# Reading the interface between a minibinder and exodeoxyribonuclease III

The starting design is an 86-residue minibinder that lays two of its strands alongside strands of its target, exodeoxyribonuclease III from Bacteroidota.

Target sequence, possibly a single domain: MVKENMKIISYNVNGIRAALKKDFIGWLKSANPDVICLQETKAMKEQLDLEVFEEAGYIYNYWYSAQKKGYSGVAILSKIEPNHVEFGTGIESMDFEGRNIRADFDGVSVMSYICHREQTVRD

Starting binder: QKKKKRKFSLAIVIPKGAGPDKINVAVFGNADDDDDDVKKFAKKIVKNIGKILGVDIDDDDEFYIYFTVSDDDDDNEPVVVTVPVQ

The two are predicted to dock like this:
Amino acid sequence: MVKENMKIISYNVNGIRAALKKDFIGWLKSANPDVICLQETKAMKEQLDLEVFEEAGYIYNYWYSAQKKGYSGVAILSKIEPNHVEFGTGIESMDFEGRNIRADFDGVSVMSYICHREQTVRD
Amino acid sequence: QKKKKRKFSLAIVIPKGAGPDKINVAVFGNADDDDDDVKKFAKKIVKNIGKILGVDIDDDDEFYIYFTVSDDDDDNEPVVVTVPVQ
Repeated sequence: MVKENMKIISYNVNGIRAALKKDFIGWLKSANPDVICLQETKAMKEQLDLEVFEEAGYIYNYWYSAQKKGYSGVAILSKIEPNHVEFGTGIESMDFEGRNIRADFDGVSVMSYICHREQTVRD
Repeated sequence: QKKKKRKFSLAIVIPKGAGPDKINVAVFGNADDDDDDVKKFAKKIVKNIGKILGVDIDDDDEFYIYFTVSDDDDDNEPVVVTVPVQ
């Protein structure tokens, strides 16, 4: 069938391994997005059993962390093959403060991004 | 006043073919903050994304910004967006 809409989820999981222990896969199958963007994965790709995501239909998955232990990591999981995937923005201020992945699809680009900033909080 | 480390978690969805006079940029994340400083930061992020993709996003354009601003250890909720695909 021709797909008229794309369902996209953004989710800061605060540790993908912890989320997996809380049945992230069951939730993922029920929510059934075409593309899901994860932030704060806190895991290196090599620490994950990617088959669990792929068996749920997300055979196109991309993970990015430059820190050991996966600090500030992001991911994109997709049922749809992207035309191109880019890691980092090429803009120093964005790449210094955070991690991002961009997946380019027909008709839309999707970016998963996280950054951390210190700010004064009203109290 | 206190200083806190804030996290900005974004999924940014950019439809193909957007131009300066017809910008419809859907930016979303887990965002629920009415703070003007946070809104300014979110707009800066969107403009930087426009530069990356060659899309000029100005202040008069219609766009949707969703983002999460959270302190450490805050619970986060998934943000769901449905985007037309052409």

The binder's first strand pairs, backbone to backbone, with the target stretch from Gly107 to Val121, and its fourth strand pairs with target Glu4 to Ser10. A binder helix rests against target Thr89, Ile91 and Met94. Every structure and every change in binding described here comes from computation, not measurement.

## 1. A26G, V79F and V85R

Will the target be bound less tightly after A26G, V79F and V85R? No, about equally tightly, by prediction. Binder position 26 makes no lasting target contact either way. Positions 79 and 85 keep their hydrogen bonds to target Ser10 and Glu4, respectively. These run between backbones, which may explain why new side chains are tolerated. We keep the starting design.

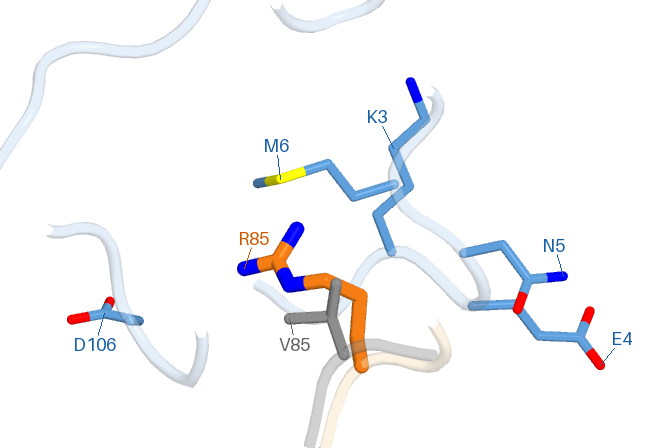
V85R near target Glu4, Asn5 and Met6, with the old side chain gray, the new one orange and target residues blue. Here and below, any dashes link polar atoms that lie close in one sampled model; the text follows the consensus of the predictions, so the two can differ.

## 2. K16D

Is the K16D mutant a stronger binder? No, it is predicted to bind about as well. This binder loop residue keeps its backbone bond and packing with target Gly107, so its charge seems to matter little.

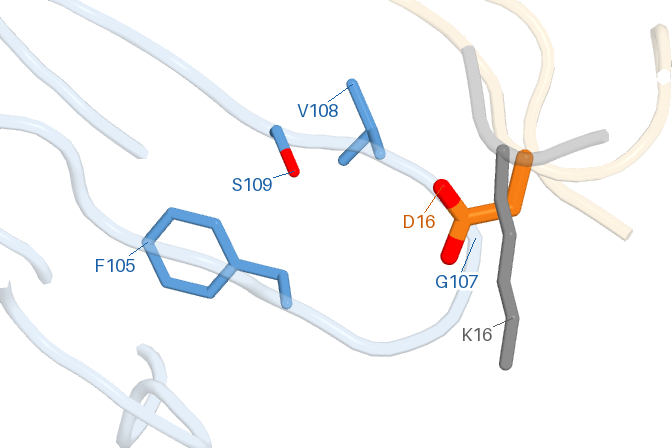
K16D beside target Gly107 and Val108.

## 3. K3T, K16N and N48L

Would K3T, K16N and N48L help or hurt the interaction? Neither, really, in the model. Binder Thr3 still lies against target Glu118, and Asn16 adds contact with target Val108. In the helix, Leu48 keeps target Met94 but lets go of Ile91.

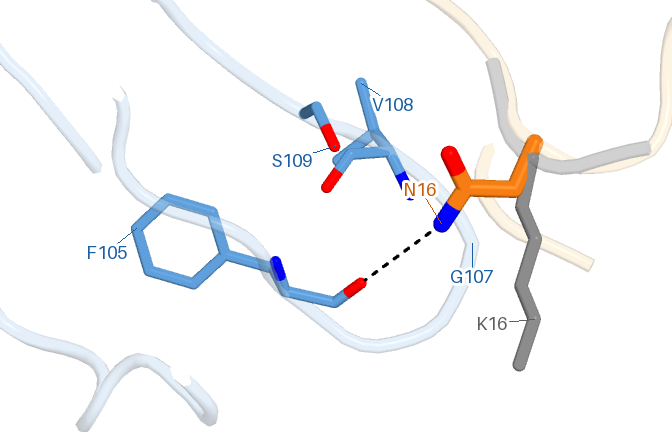
K16N with target Phe105, Gly107 and Val108.

## 4. L53V

Does L53V compromise recognition of the target? No, predicted recognition is essentially unaffected. The shorter helix side chain no longer reaches target Arg102, suggesting that this contact is dispensable.

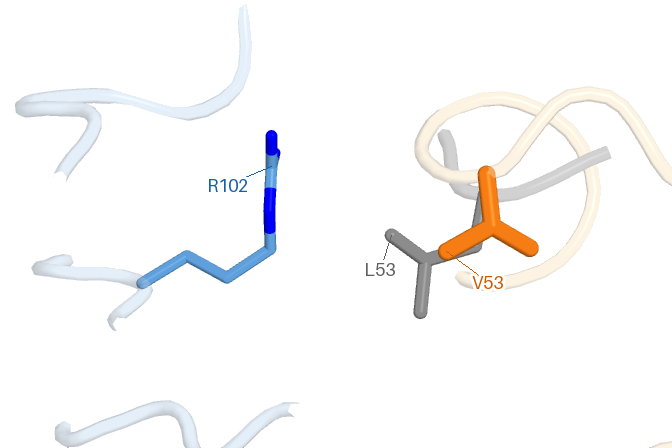
L53V and target Arg102.

## 5. Q1E

Should Q1E be considered a gain-of-binding mutant? No, the computed effect is neutral. Binder Gln1 only grazes target Val121, whereas Glu1 meets target Thr120 and forms a salt bridge with Arg122. A charge pair at a chain end may be too exposed to add much. The starting design remains the best design so far.

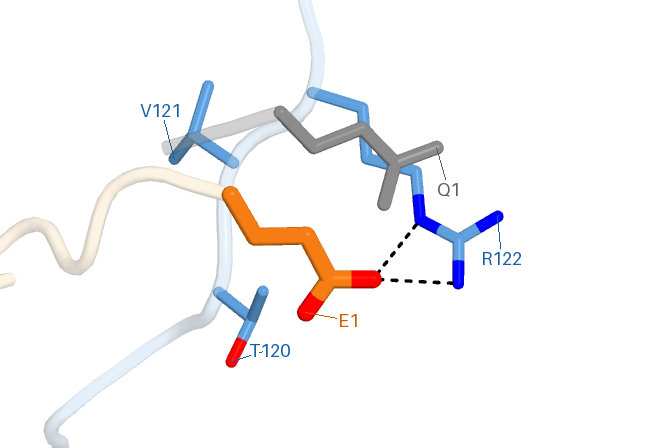
Q1E near target Thr120, Val121 and Arg122.

## 6. R6Y, I14L and P78W

Do R6Y, I14L and P78W affect how the binder binds? They seem to: predicted binding weakens. Beforehand, binder Arg6 and Ile14 pair with target Arg117 and Ser109, and loop residue Pro78 nestles against target Tyr11 and Trp27. The mutant cannot be placed reliably, so contacts cannot tell us why.

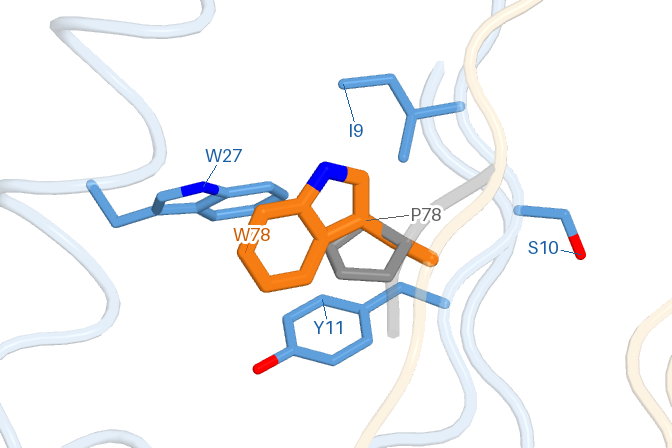
P78W with target Tyr11 and Trp27.

## 7. A11M, N48K and E77K

Will the target be held less tightly after A11M, N48K and E77K? No, more tightly, the prediction says. In the first strand, Ala11 touches target Ser10 and Cys37. Met11 loses a hydrogen bond to Ser10 but also reaches target Ile8, Ile9 and Val110, a hydrophobic patch that plausibly suits a long, flexible, nonpolar side chain. Binder Lys48 gains a hydrogen bond to target Ser93, while Lys77 stays peripheral. We cannot apportion the credit, and all three carry forward.

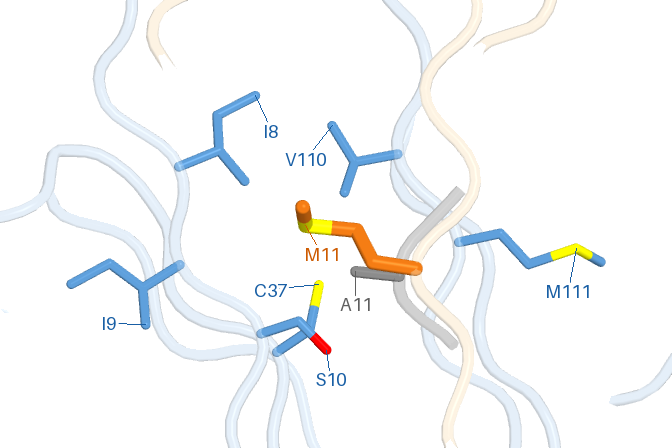
A11M among target Ile8, Ile9, Ser10, Cys37 and Val110.

## 8. I52V, N76S and Q86Y

Is the mutant with I52V, N76S and Q86Y a stronger binder? No, it is expected to match the best design so far. In the helix, Val52 keeps target Ile91 but loses Thr89. In the loops, Ser76 bonds to the backbone of target Asn12, and Tyr86 finds target Lys3. Small gains and losses may cancel, and none of these substitutions is kept.

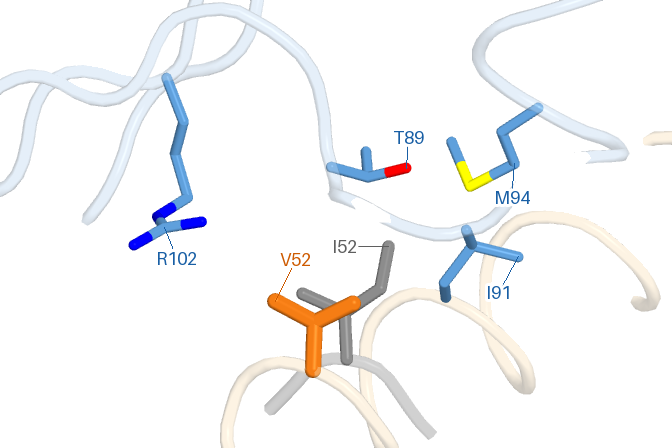
I52V near target Thr89 and Ile91.

## 9. Q1I, I12W and D37S

Would Q1I, I12W and D37S help or hurt? Hurt, in the model. Binder Ile1 loosens from target Thr120, while Ser37 gains a hydrogen bond to target Gln119. Trp12 retains its contacts with target Met111, but its neighbors suffer: Leu10 loses its bond to target Gln39, and Met11 loses target Ile9. The bulky ring may be nudging the strand.

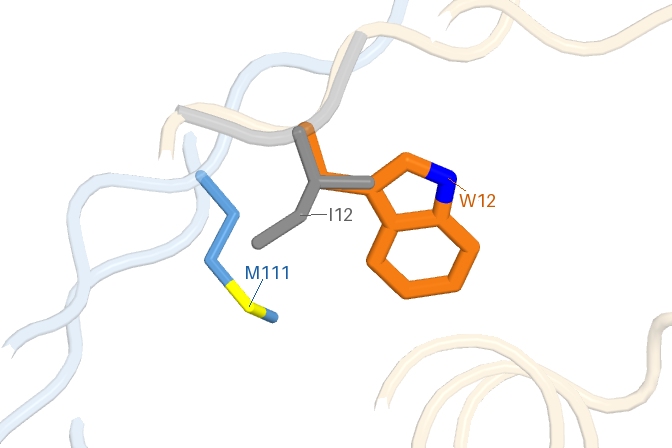
I12W against target Met111.

## 10. F8Q, M11V and I14L

Do F8Q, M11V and I14L compromise recognition? Yes, predicted recognition suffers. Binder positions 8 and 14 keep their strand pairing, though Leu14 stops packing against target Ser109. Val11 reaches only target Ser10 and Cys37, much as alanine does. That fits a need for length at position 11, without isolating it.

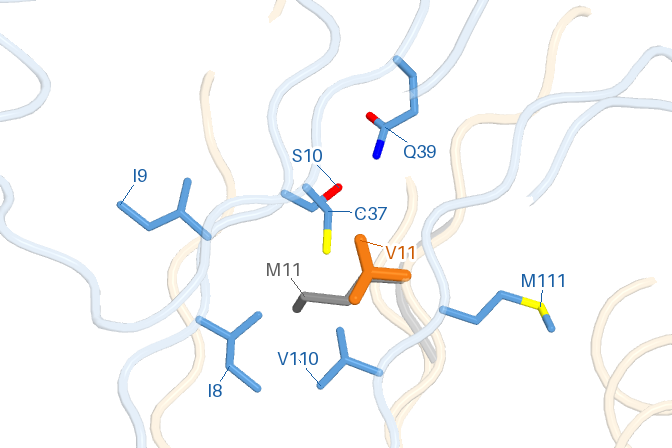
M11V with target Ile8, Ser10, Cys37 and Val110.

## 11. K7L, I12K and K48E

Should K7L, I12K and K48E count as a gain of binding? No, the mutant is computed to lose binding. Binder Leu7 cannot keep the salt bridge to target Glu40. Charged Lys12 gives up both pairing and packing with nonpolar target Met111, and Glu48 leaves target Ser93 and Met94. Any of these losses could contribute.

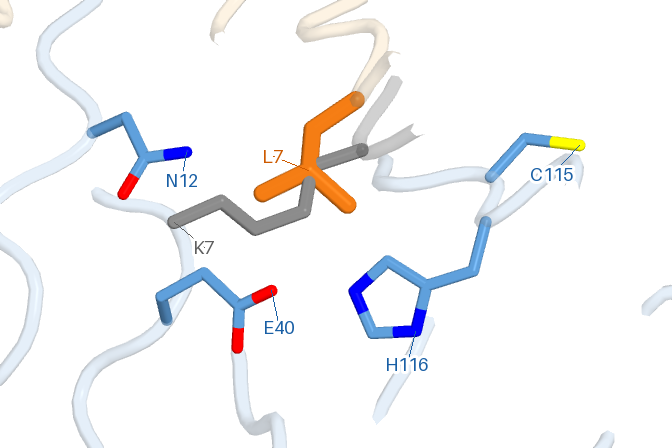
K7L beside target Glu40 and His116.

## 12. L10I, K48D and K77E

Do L10I, K48D and K77E affect binding? They don't appear to in the prediction, and they are not kept. Binder Ile10 loses the bond to target Gln39 but still pairs with Tyr113, and position 77 remains marginal. Asp48 forfeits the bond to target Ser93, so that bond looks inessential. This points toward positions 7 and 12 as likelier causes of the previous mutant's loss.

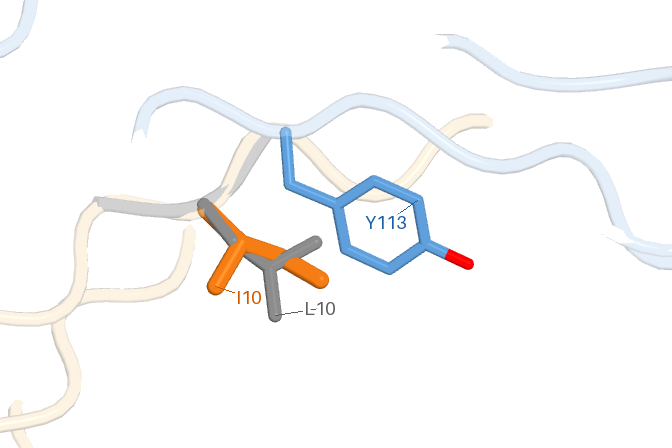
L10I against target Tyr113.

## 13. D35E

Will the target be bound less tightly after D35E? No, far more tightly, by prediction. Yet helix residue Asp35 only brushes target Gln119, and Glu35 has no stable target contact at all. Elsewhere, binder Lys5 gains a salt bridge to target Glu97, Lys7 meets target Ile114, and Phe28 meets target Ser10, while some packing on target Ile8 disappears. The effect may be indirect, since the local contacts do not explain it. D35E carries forward.

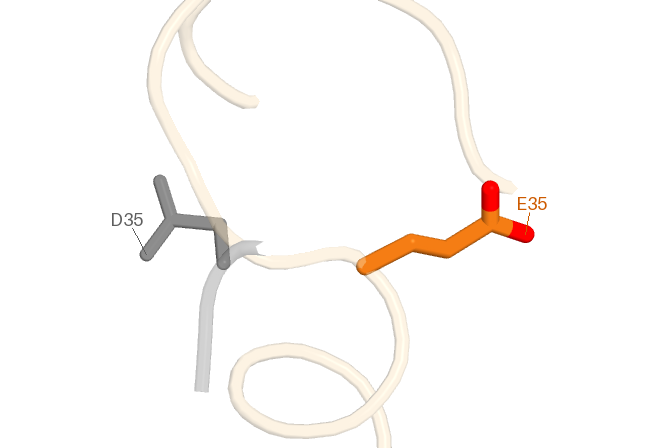
D35E, with the old binder laid onto the new pose and no target residue close enough to draw.

## 14. K2N, F8W and I12R

Is the mutant with K2N, F8W and I12R a stronger binder? No, it is predicted to be far weaker. Binder positions 2, 8 and 12 lose their backbone bonds to target Val121, Cys115 and Met111. The binder shifts, and pairing with target Arg117 and Gln119 goes too. Extra bulk at 8 and charge at 12 may keep the strand from seating.

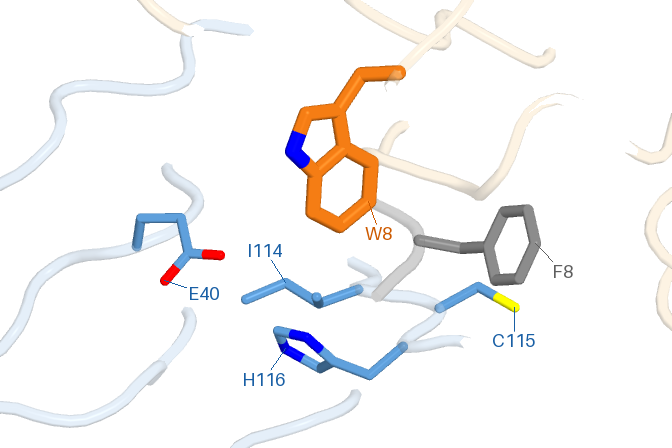
F8W near target Ile114, Cys115 and His116, with the old binder laid onto the new pose.

## 15. F28H, K77E and P84K

Would F28H, K77E and P84K help or hurt? Help, according to the model. On the second strand, Phe28 lies against target Ser10, Tyr11 and Asn12. His28 gives up Tyr11 but hydrogen-bonds to Ser10, so a polar ring may suit this polar spot. Binder positions 77 and 84 hardly meet the target before or after, though we cannot exclude their influence. All three carry forward.

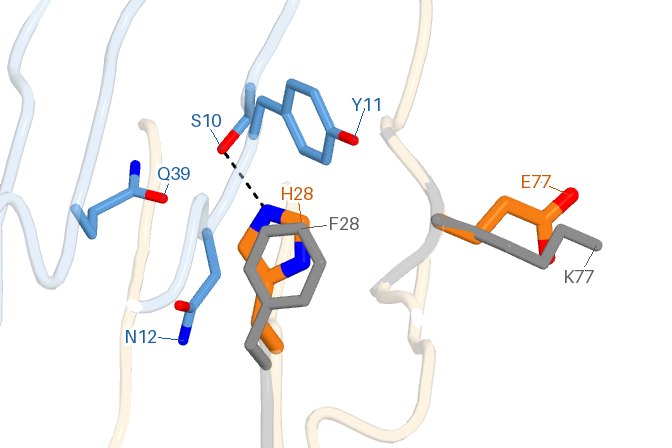
F28H and K77E near target Ser10, Tyr11 and Asn12.

## 16. I49M, Y66E and V83P

Do I49M, Y66E and V83P compromise recognition? Yes, modelled recognition declines. Proline has no backbone amide hydrogen to donate, and binder Pro83 loses the pairing with target Met6, a plausible cause. In the helix, Met49 trades target Met94 for Arg102 and Ser109. Binder position 66 stays off the interface, although it could influence the fold.

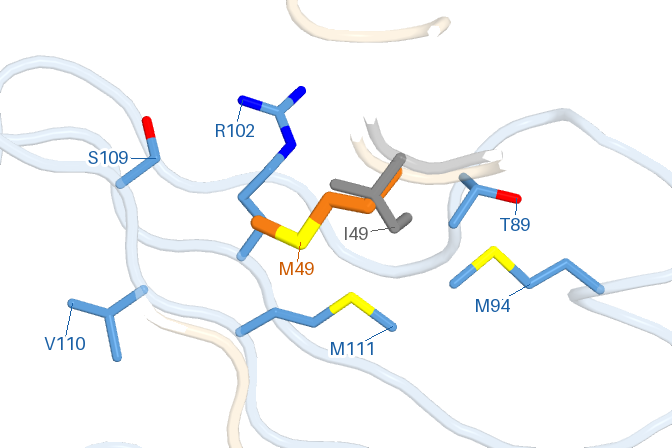
I49M among target Met94, Arg102, Ser109 and Met111.

## The resulting design

The best design overall is mutant 15, predicted to bind far better than the start. It carries A11M, F28H, D35E, N48K and P84K, with position 77 back at glutamate.

Final binder: QKKKKRKFSLMIVIPKGAGPDKINVAVHGNADDDEDDVKKFAKKIVKKIGKILGVDIDDDDEFYIYFTVSDDDDDNEPVVVTVKVQ

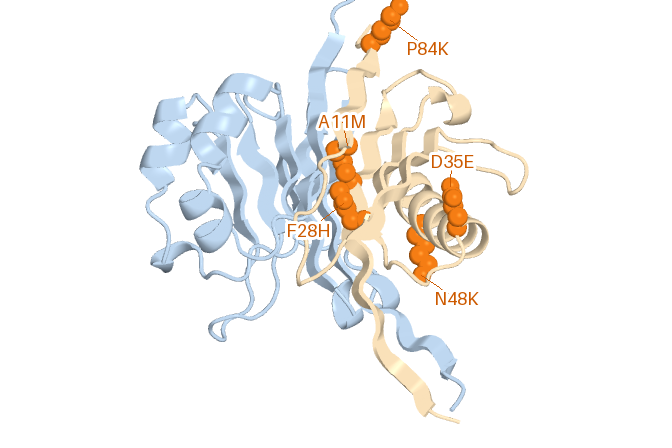
The final complex, with the target pale blue, the binder pale orange and side chains that differ from the start as orange spheres.

What, then, does this target want? The predictions favor intact backbone pairing along the binder's first and fourth strands. On that framework they favor a long nonpolar side chain at binder position 11 for target Ile8 and Cys37, isoleucine at 12 for target Met111, and a hydrogen-bonding ring at 28 for target Ser10. Binder lysines at 5 and 7 complement target Glu97 and Glu40. These preferences are inferred from contacts and grouped substitutions. Only the benefit of glutamate at 35 is isolated, and its mechanism is unclear.

Binder positions 16, 48 and 77 appear more forgiving. The predictions argue against bulky or positively charged residues at 12 and proline within the pairing at 83, and they suggest caution in replacing binder Phe8 or Ile14.